Scientist: The target is ecotin, with this sequence: MNRATIAGWVLTGISGLFALSASANDSLKAYPTTLPGLHRHVIQLPTLANEADQQVELIIGKEEQVDCNATSLLGTLTTETVKGWGYDYYQVAIKPGRLSTKMACVPNTKKKRFITLPLDTAQRFIRYNSKLPIVVYAPQEIAINYRIWQAKSAVMTAEQK

The starting minibinder has this sequence: DPGLLVDPKMQPDGSLVVELGNPELPPEDQRAVPLSVEEDGDTWTIVVAFRARPPRTYRIVLRRDGDTFRTVSVERLN

The two are predicted to dock like this:
């Protein structure tokens, strides 16, 4: 009475890299929870296959009653480095004044608008990186908004004229 | 040559609005970016850039004079 024994389990070595997951807050432990007079805002970006083709636009501002002129906050956005860690964070300082254009408006015509802190291109756009949070400290009344920009994949060639 | 018009105006609530007009730029490029703002006593120094190629940059010095501000200087940096 012959029993065929199937011997031989081919063990495909699955390297189970059980990566020790840092807790959700471990990436933020190096950043102060607050700074004097400022509140911490955190942007955490999802992982994408094409992160190098994307930028994060910062949109910093508040609602304010304004006329037909384009009105802007006065202030600065500065880049700071967490001491001993090399991580960057951003700090918003708002001055009590405003910049405005110089247009004649219909009298008594103010509307609530979201006015921004204007930024130059280097400040306005941050490289998309899902491995690092974007951390911004700002005064209580200031909103930190953002928008994702994506480059089209086609590379065009300039004409020789 | 005063290329940039600077008109500091005090609001009824005591806040300052600095009105800027650049006659060399079209209406769509009149919004300025504040690159720096320094306040030292009664003197404010504001550096602004207007969208152009290359960006047009100005240093504006304002001084508080009682209940108003006056423009001390406007200098084009580039």
């Amino acid at each position: 009475m012959n029993r065929a024994t199937i011997a031989g389990w081919v063990l495909t070595g699955i390297s189970g890299l059980f990566a020790l997951s840092a807790s959700a807050n471990d990436s933020l432990k190096a950043y102060p929870t607050t700074l004097p007079g400022l509140h911490r805002h955190v942007i955490q970006l999802p992982t994408l296959a094409n992160e190098a083709d994307q930028q994060v636009e910062l949109i910093i501002g508040k609602e304010e009653q304004v006329d037909c002129n384009a009105t802007s906050l006065l202030g600065t956005l500065t880049t700071e480095t967490v001491k001993g860690w090399g991580y960057d964070y951003y700090q918003v300082a708002i001055k009590p004044g405003r910049l405005s254009t110089k247009m004649a408006c219909v009298p008594n015509t103010k509307k609530k608008r979201f006015i921004t802190l204007p930024l130059d291109t280097a400040q306005r756009f941050i490289r998309y990186n899902s491995k690092l949070p974007i951390v911004v400290y700002a005064p209580q009344e200031i909103a930190i908004n953002y928008r994702i920009w994506q480059a089209k994949s086609a590379v065009m060639t300039a004409e020789q004229k | 040559d005063p290329g940039l018009l600077v008109d500091p105006k005090m609001q009824p609530d005591g806040s300052l609005v600095v009105e800027l007009g650049n006659p060399e730029l079209p209406p769509e490029d009149q919004r300025a970016v504040p690159l720096s703002v320094e306040e030292d006593g009664d003197t404010w120094t504001i550096v602004v850039a207007f969208r152009a190629r290359p960006p047009r940059t100005y240093r504006i010095v304002l001084r508080r004079d009682g209940d108003t501000f006056r423009t001390v200087s406007v200098e084009r940096l580039n």

All structures and binding outcomes here are computed predictions, with no measurements behind them.

The first mutant makes the binder swaps E19L, S36D and V37L. How does it fare?

Colleague: It is expected to be a weaker binder, so the starting sequence remains the working design. In the binder's second strand, E19 forms a salt bridge with ecotin's K102. Leucine still rests against that lysine but cannot pair with its charge. In the third strand, V37 touches ecotin's L74 and K95, whereas L37 keeps only K95. Position 36 makes no lasting contact either way. The missing salt bridge and reduced packing could both contribute.

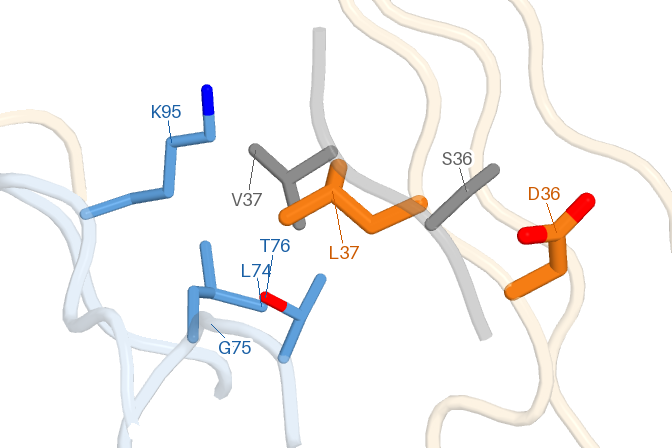
V37L and S36D near ecotin's L74, G75, T76 and K95, with old side chains gray, new ones orange and target residues blue. Only one of the repeated predictions is pictured each time, with dashes for its possible hydrogen bonds; the text follows the consensus of the predictions, so the two can differ.

Scientist: What about G21R, in the binder's second strand?

Colleague: That gives a stronger predicted binder and becomes the working design. Glycine and arginine both only graze ecotin's K102, so the contacts don't explain the gain.

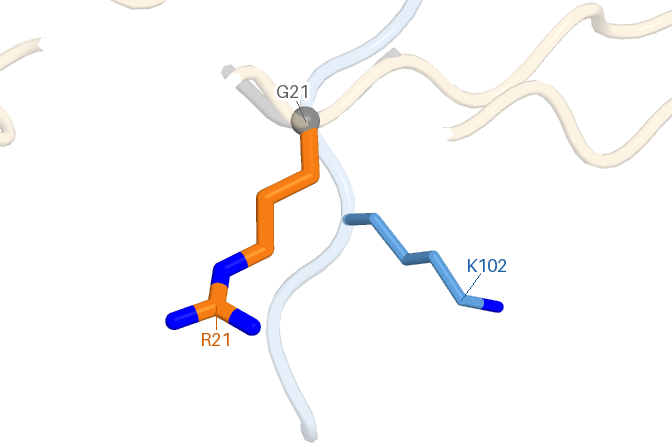
G21R beside ecotin's K102.

Scientist: Next come Q11E, L20I and R51L together. What happens?

Colleague: A much weaker binder is expected, and the swaps are dropped. In the working design, L20 makes a backbone hydrogen bond with ecotin's S100, while the binder's Q11 and R51 have little or no contact. The mutant has no reliable bound structure, so there are no new contacts to compare and no single swap to blame.

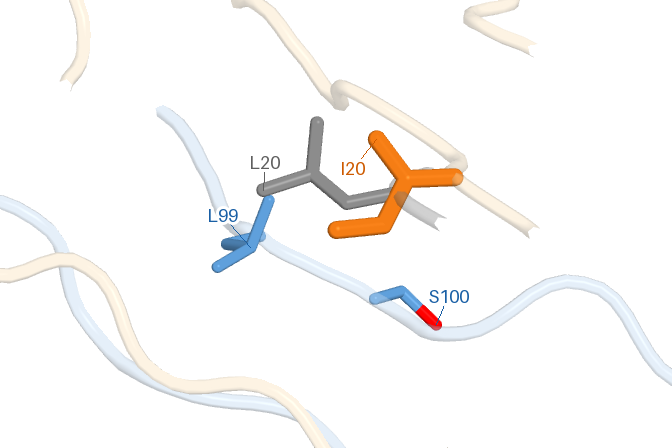
L20I near ecotin's L99 and S100.

Scientist: And A32P alone, in the loop before the binder's third strand?

Colleague: The prediction is a weaker binder, so alanine stays. Either residue just brushes ecotin's L99 and P118. Proline restricts the backbone, which might be awkward in this sequence, but the contacts show no cause.

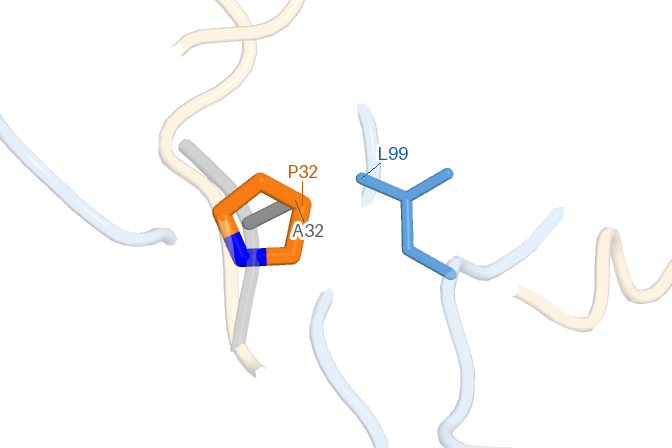
A32P beside ecotin's L99.

Scientist: How does the mutant with V18A, V33L and P34G do?

Colleague: It is expected to bind far more weakly and is set aside. The binder's V18 lies against ecotin's L99, with backbone bonds to R98 and S100 on either side. Its V33 meets ecotin's P118 and L119, and its P34 covers ecotin's L74, L99 and P118. The mutant cannot be placed with confidence. Alanine and glycine remove nonpolar surface, and glycine loosens the chain, which plausibly undermines the hold on this hydrophobic patch.

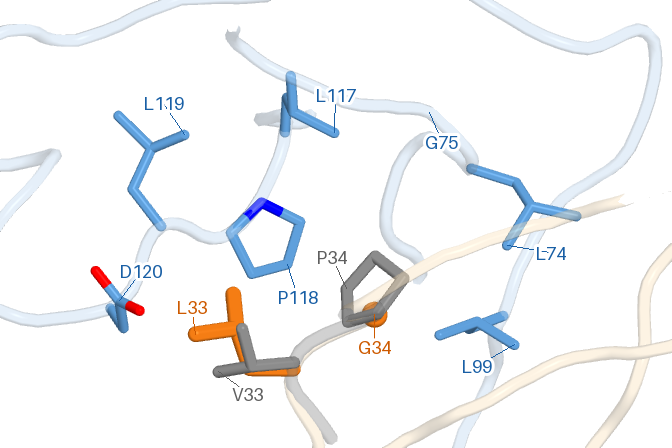
P34G and V33L, overlaid on the earlier design's pose, near ecotin's L74, L99, P118 and L119.

Scientist: What if P34A is paired with D7S?

Colleague: Again the prediction is a far weaker binder, with no dependable placement, and the working design stands. D7, in the binder's first strand, forms a salt bridge with ecotin's K102 that neutral serine cannot make. Alanine offers the hydrophobic patch less surface than the proline ring. Either loss could matter.

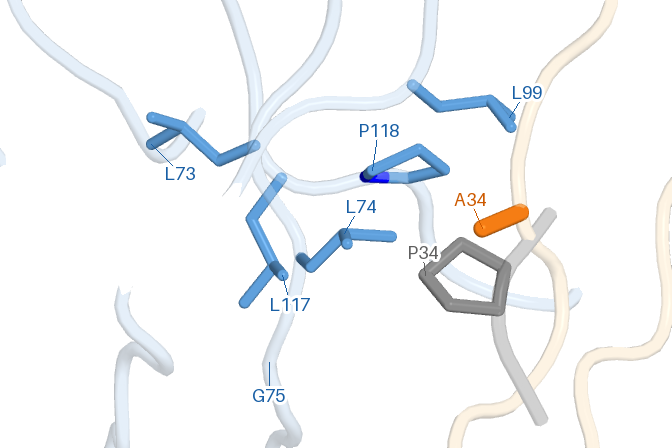
P34A near ecotin's L74, L99 and P118.

Scientist: What do L16P in the second strand and I46L in the fourth do?

Colleague: Together they make a stronger predicted binder, and both enter the working design. P16 keeps the backbone bond that leucine makes with ecotin's R98. Proline has no amide hydrogen to donate, but its carbonyl can still accept one. Next door, the binder's S15 now settles against ecotin's P96 and hydrogen bonds to the backbone of its G97, while the binder's L20 gains contact with ecotin's L99. Binder positions 44 and 46 both lose touch with ecotin's L74. Proline may be shaping the start of the strand to fit the target.

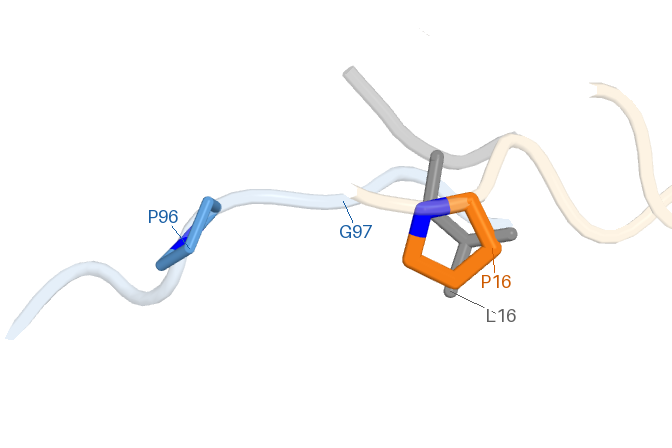
L16P near ecotin's P96 and G97.

Scientist: How about the loop swaps D13L and R31L?

Colleague: This mutant is expected to be a weaker binder and isn't kept. The binder's R31 lies on ecotin's A70 and hydrogen bonds to its S72. Leucine is shorter, lacks a polar tip and only skims them. Position 13 gives up just a faint contact with ecotin's P96, so the arginine seems the likelier loss. A new bond from the binder's R51 to the backbone of ecotin's L119 also comes with possible repulsion from ecotin's R124.

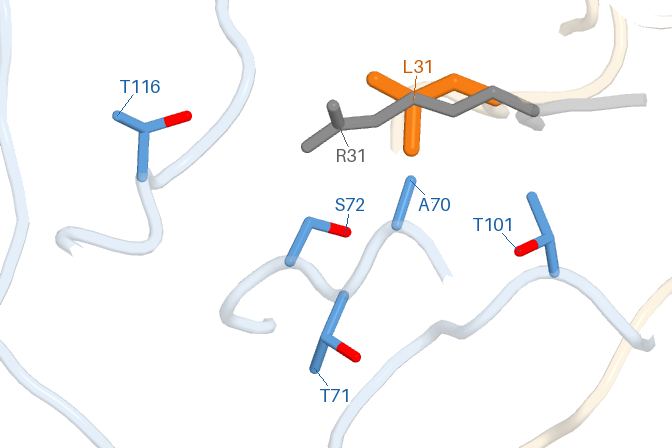
R31L near ecotin's A70, S72 and T101.

Scientist: Suppose P16L restores the leucine, leaving L46 in place?

Colleague: Predicted binding becomes much weaker, so proline stays. The backbone bond to ecotin's R98 survives, but the binder's S15 loses its contacts with ecotin's P96 and G97, and its V48 leaves ecotin's L99. This single swap isolates the value of P16, which appears to work by positioning its neighbours.

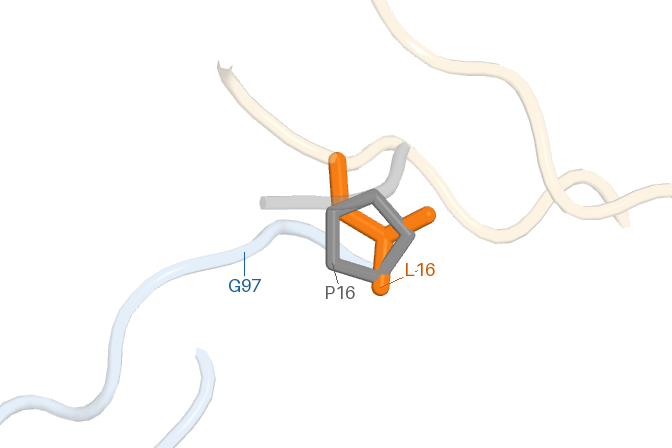
P16L beside ecotin's G97.

Scientist: What comes of V18Y and L20M, both in the second strand?

Colleague: Binding is expected to be about the same, and the working design is unchanged. The backbone bonds to ecotin's R98, S100 and K102 persist. Tyrosine keeps valine's contact with ecotin's L99 and also reaches its L74, while methionine gives up leucine's contact with L99. The salt bridge from the binder's E19 to ecotin's K102 goes too. Gains and losses may roughly cancel.

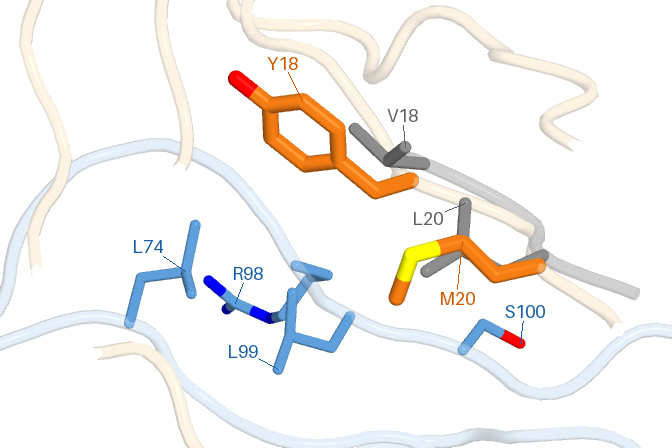
V18Y and L20M near ecotin's L74, R98, L99 and S100.

Scientist: And R21K?

Colleague: Neither a stronger nor a weaker binder is predicted, so arginine is retained. Both side chains are long and positive, and both make only glancing contact with ecotin's K102.

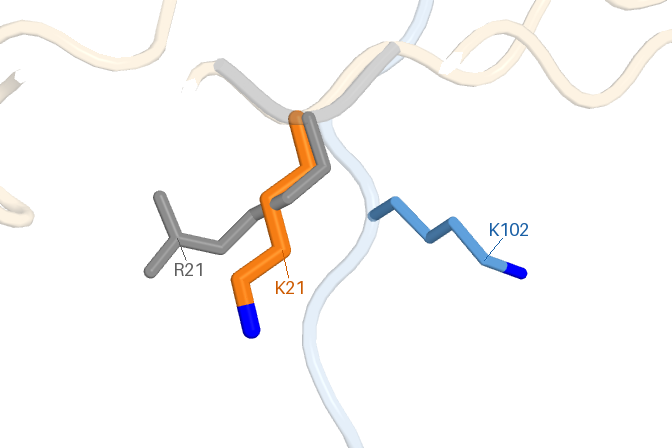
R21K beside ecotin's K102.

Scientist: The next mutant combines R31S with V48N. What is the outcome?

Colleague: It is expected to be a far weaker binder and is discarded. Its bound position is too uncertain to read contacts from. Serine probably lacks the arginine's reach toward ecotin's A70 and S72. V48, in the binder's fourth strand, sits against ecotin's L99, and asparagine would put a polar amide on that oily surface.

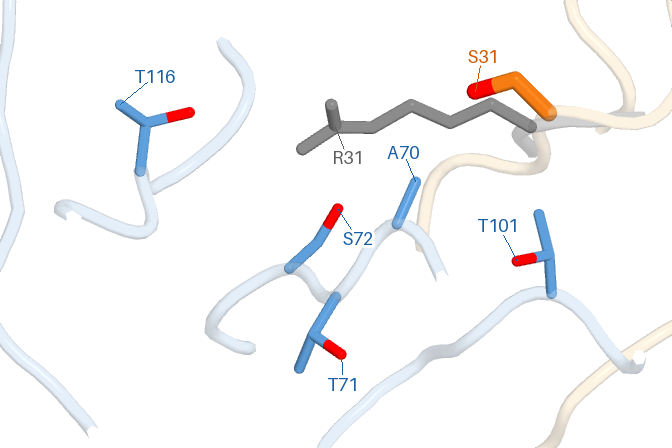
R31S, overlaid on the earlier design's pose, near ecotin's A70, S72 and T101.

Scientist: What about Q11L with L20R?

Colleague: Much weaker binding is predicted, without a trustworthy complex, so neither is carried forward. The binder's Q11 only skirts ecotin's G97 and R98, but its L20 rests on ecotin's L99 and pairs with the backbone of ecotin's S100 and K102. Arginine would bring positive charge close to both a leucine and a lysine, which makes it the more suspect swap.

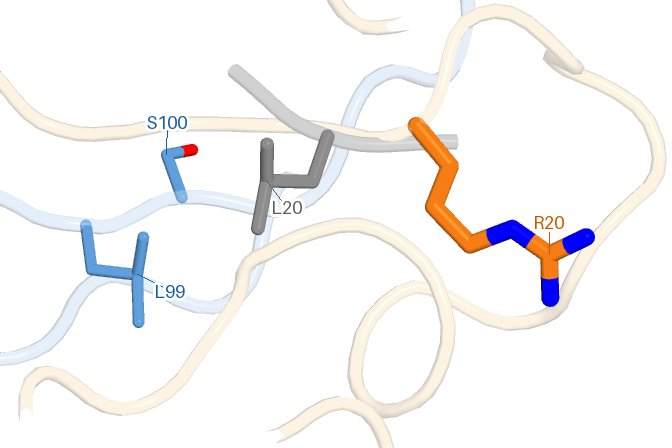
L20R, overlaid on the earlier design's pose, near ecotin's L99 and S100.

Scientist: How do E19Q, Q30N and V48E fare?

Colleague: They also yield a far weaker predicted binder with no clear placement, and are dropped. Glutamine cannot preserve the salt bridge to ecotin's K102, and glutamate at binder position 48 would set a charge against ecotin's L99, where shedding water is costly. Both seem likelier causes than the change to the binder's Q30, a loop residue that scarcely meets ecotin's T101.

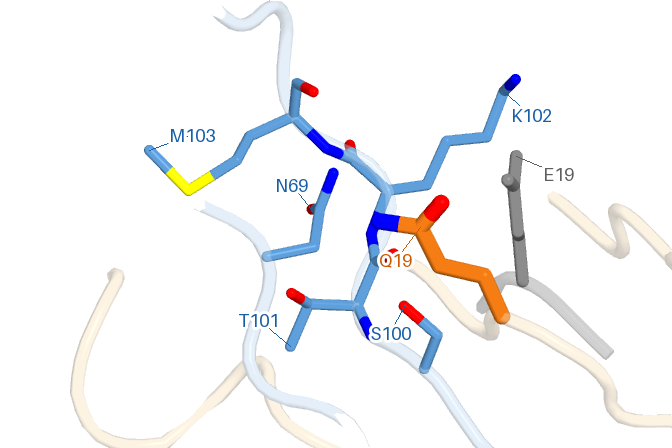
E19Q, overlaid on the earlier design's pose, near ecotin's S100, T101 and K102.

Scientist: And Q11D with A32L?

Colleague: Expect a weaker binder, leaving the working design as it is. Leucine reaches ecotin's L99 and T101, where alanine merely brushes L99. However, the binder's neighbouring R31 loses its hydrogen bond to ecotin's S72, and position 11 loses its faint contacts. The cause is unclear, but added packing doesn't guarantee improvement.

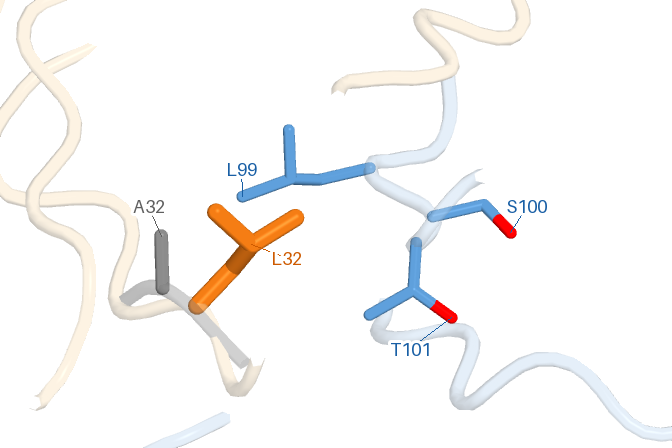
A32L near ecotin's L99, S100 and T101.

Scientist: What happens with K9E, V17E and R31S?

Colleague: The mutant is predicted to be a much weaker binder and isn't adopted. K9E removes a positive charge from near ecotin's K102, and V17E keeps contact with ecotin's R98 while adding a hydrogen bond to its S100. Both look helpful. But serine at binder position 31 loses the bond to ecotin's S72 and hardly reaches its A70. That points toward the missing arginine, though the new glutamates can't be cleared.

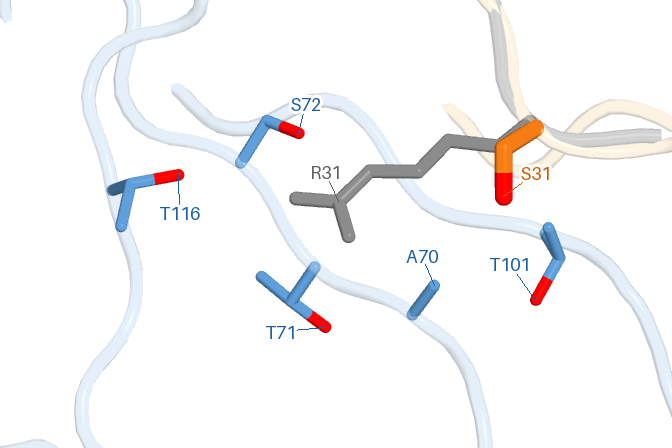
R31S near ecotin's A70, S72 and T101.

Scientist: How about L5I, L20V and A32P together?

Colleague: This mutant is expected to be a stronger binder and becomes the working design. In the first strand, I5 leans on ecotin's K102, where leucine has no lasting contact. V20 preserves the packing on ecotin's L99 and the backbone bonds to its S100 and K102. P32 now sits firmly against ecotin's L99 and S100, although the binder's R31 loses its bond to ecotin's S72. Since A32P alone weakens predicted binding in an earlier background, its effect may depend on the surrounding residues, or the other swaps may outweigh it.

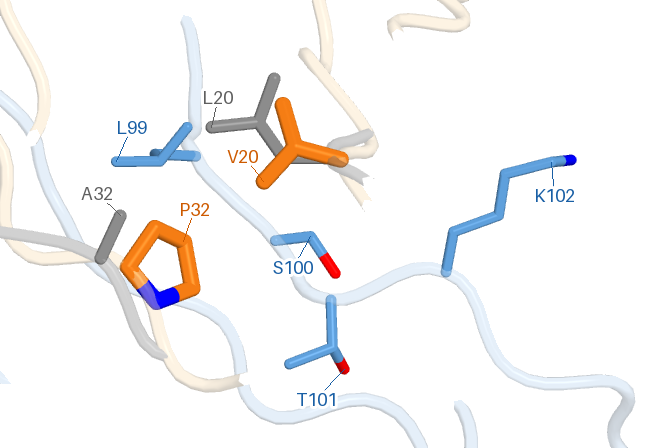
L20V and A32P near ecotin's L99, S100, T101 and K102.

Scientist: What do V17Y and V20W do in the second strand?

Colleague: They make a weaker predicted binder, so both valines stay. Tyrosine keeps contact with ecotin's R98 and adds hydrogen bonds to its T71 and S100, and tryptophan retains the contacts of V20. The binder's V33 also gains ecotin's P118 and L119. Yet the binder's I5 comes off ecotin's K102, and its P32 comes off ecotin's L99 and S100. The large rings may crowd out these neighbours.

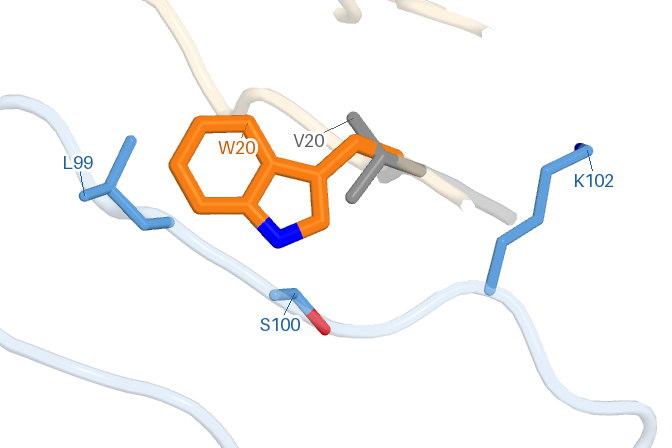
V20W near ecotin's L99, S100 and K102.

Scientist: And Q11N with V37L?

Colleague: A far weaker binder is expected, and neither swap is kept. L37 touches ecotin's L74 and K95 just as valine does, while N11 loses only light contact. Elsewhere, the binder's S15 and W44 both lift away from ecotin's P96, although its P16 meets ecotin's G97 and its E39 gains a salt bridge with ecotin's K95. Uncovering P96 may matter, but the contacts don't clearly explain so large a drop.

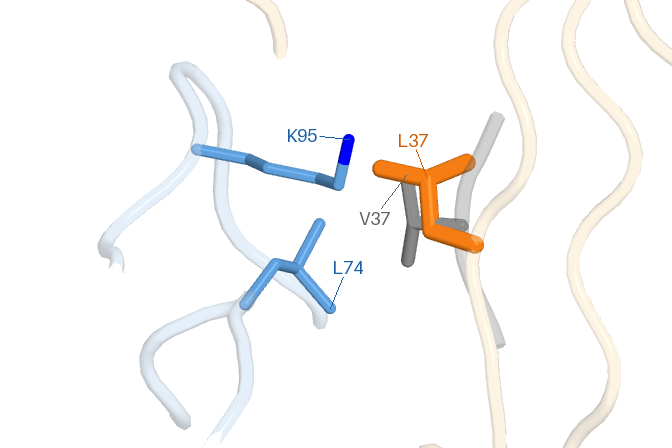
V37L near ecotin's L74 and K95.

Scientist: Which design is best overall?

Colleague: The one carrying L5I, L16P, L20V, G21R, A32P and I46L. It has a confidently modelled interface and is expected to be a far stronger binder than the start. Its sequence is: DPGLIVDPKMQPDGSPVVEVRNPELPPEDQRPVPLSVEEDGDTWTLVVAFRARPPRTYRIVLRRDGDTFRTVSVERLN

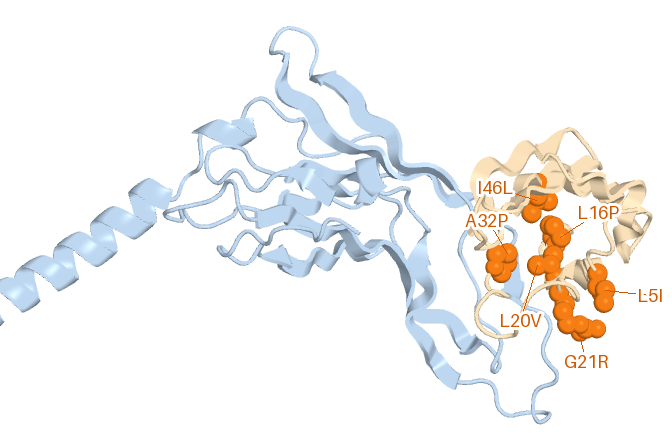
The whole final complex, with ecotin pale blue, the binder pale orange and side chains that differ from the start as orange spheres.

Scientist: So what does ecotin want from a binder?

Colleague: The predictions favor a strand that pairs its backbone with ecotin's R98, S100 and K102, here through binder positions 16, 18 and 20. Proline at 16 has the clearest support, apparently because it seats the binder's S15 against ecotin's P96 and G97. At binder position 21, arginine is favored over glycine and lysine does about as well. In the final design, R21 hydrogen bonds to the backbone of ecotin's K102.

They also favor nonpolar cover for ecotin's L99, from the binder's V18, V20, P32, P34 and V48. P34 extends to ecotin's L74 and P118, the binder's V37 meets ecotin's L74 and K95, and its W44 covers ecotin's P96. Around ecotin's K102, the favored design has the acidic D7 and E19, with I5 alongside. It also keeps the long R31 against ecotin's A70, though the hydrogen bond to ecotin's S72 appears dispensable.

What to avoid is less certain, because it comes mostly from combined swaps. In the binder, the predictions lean against neutralizing D7 or E19, shortening R31, shrinking P34, putting leucine at 37, or placing polar or charged groups at 48. Position 20 accepts leucine, valine or methionine in the settings tried, while mutants with isoleucine, arginine or tryptophan there fare worse, so being hydrophobic is no assurance. The predictions favor side chains that fit ecotin while leaving their neighbours' contacts in place.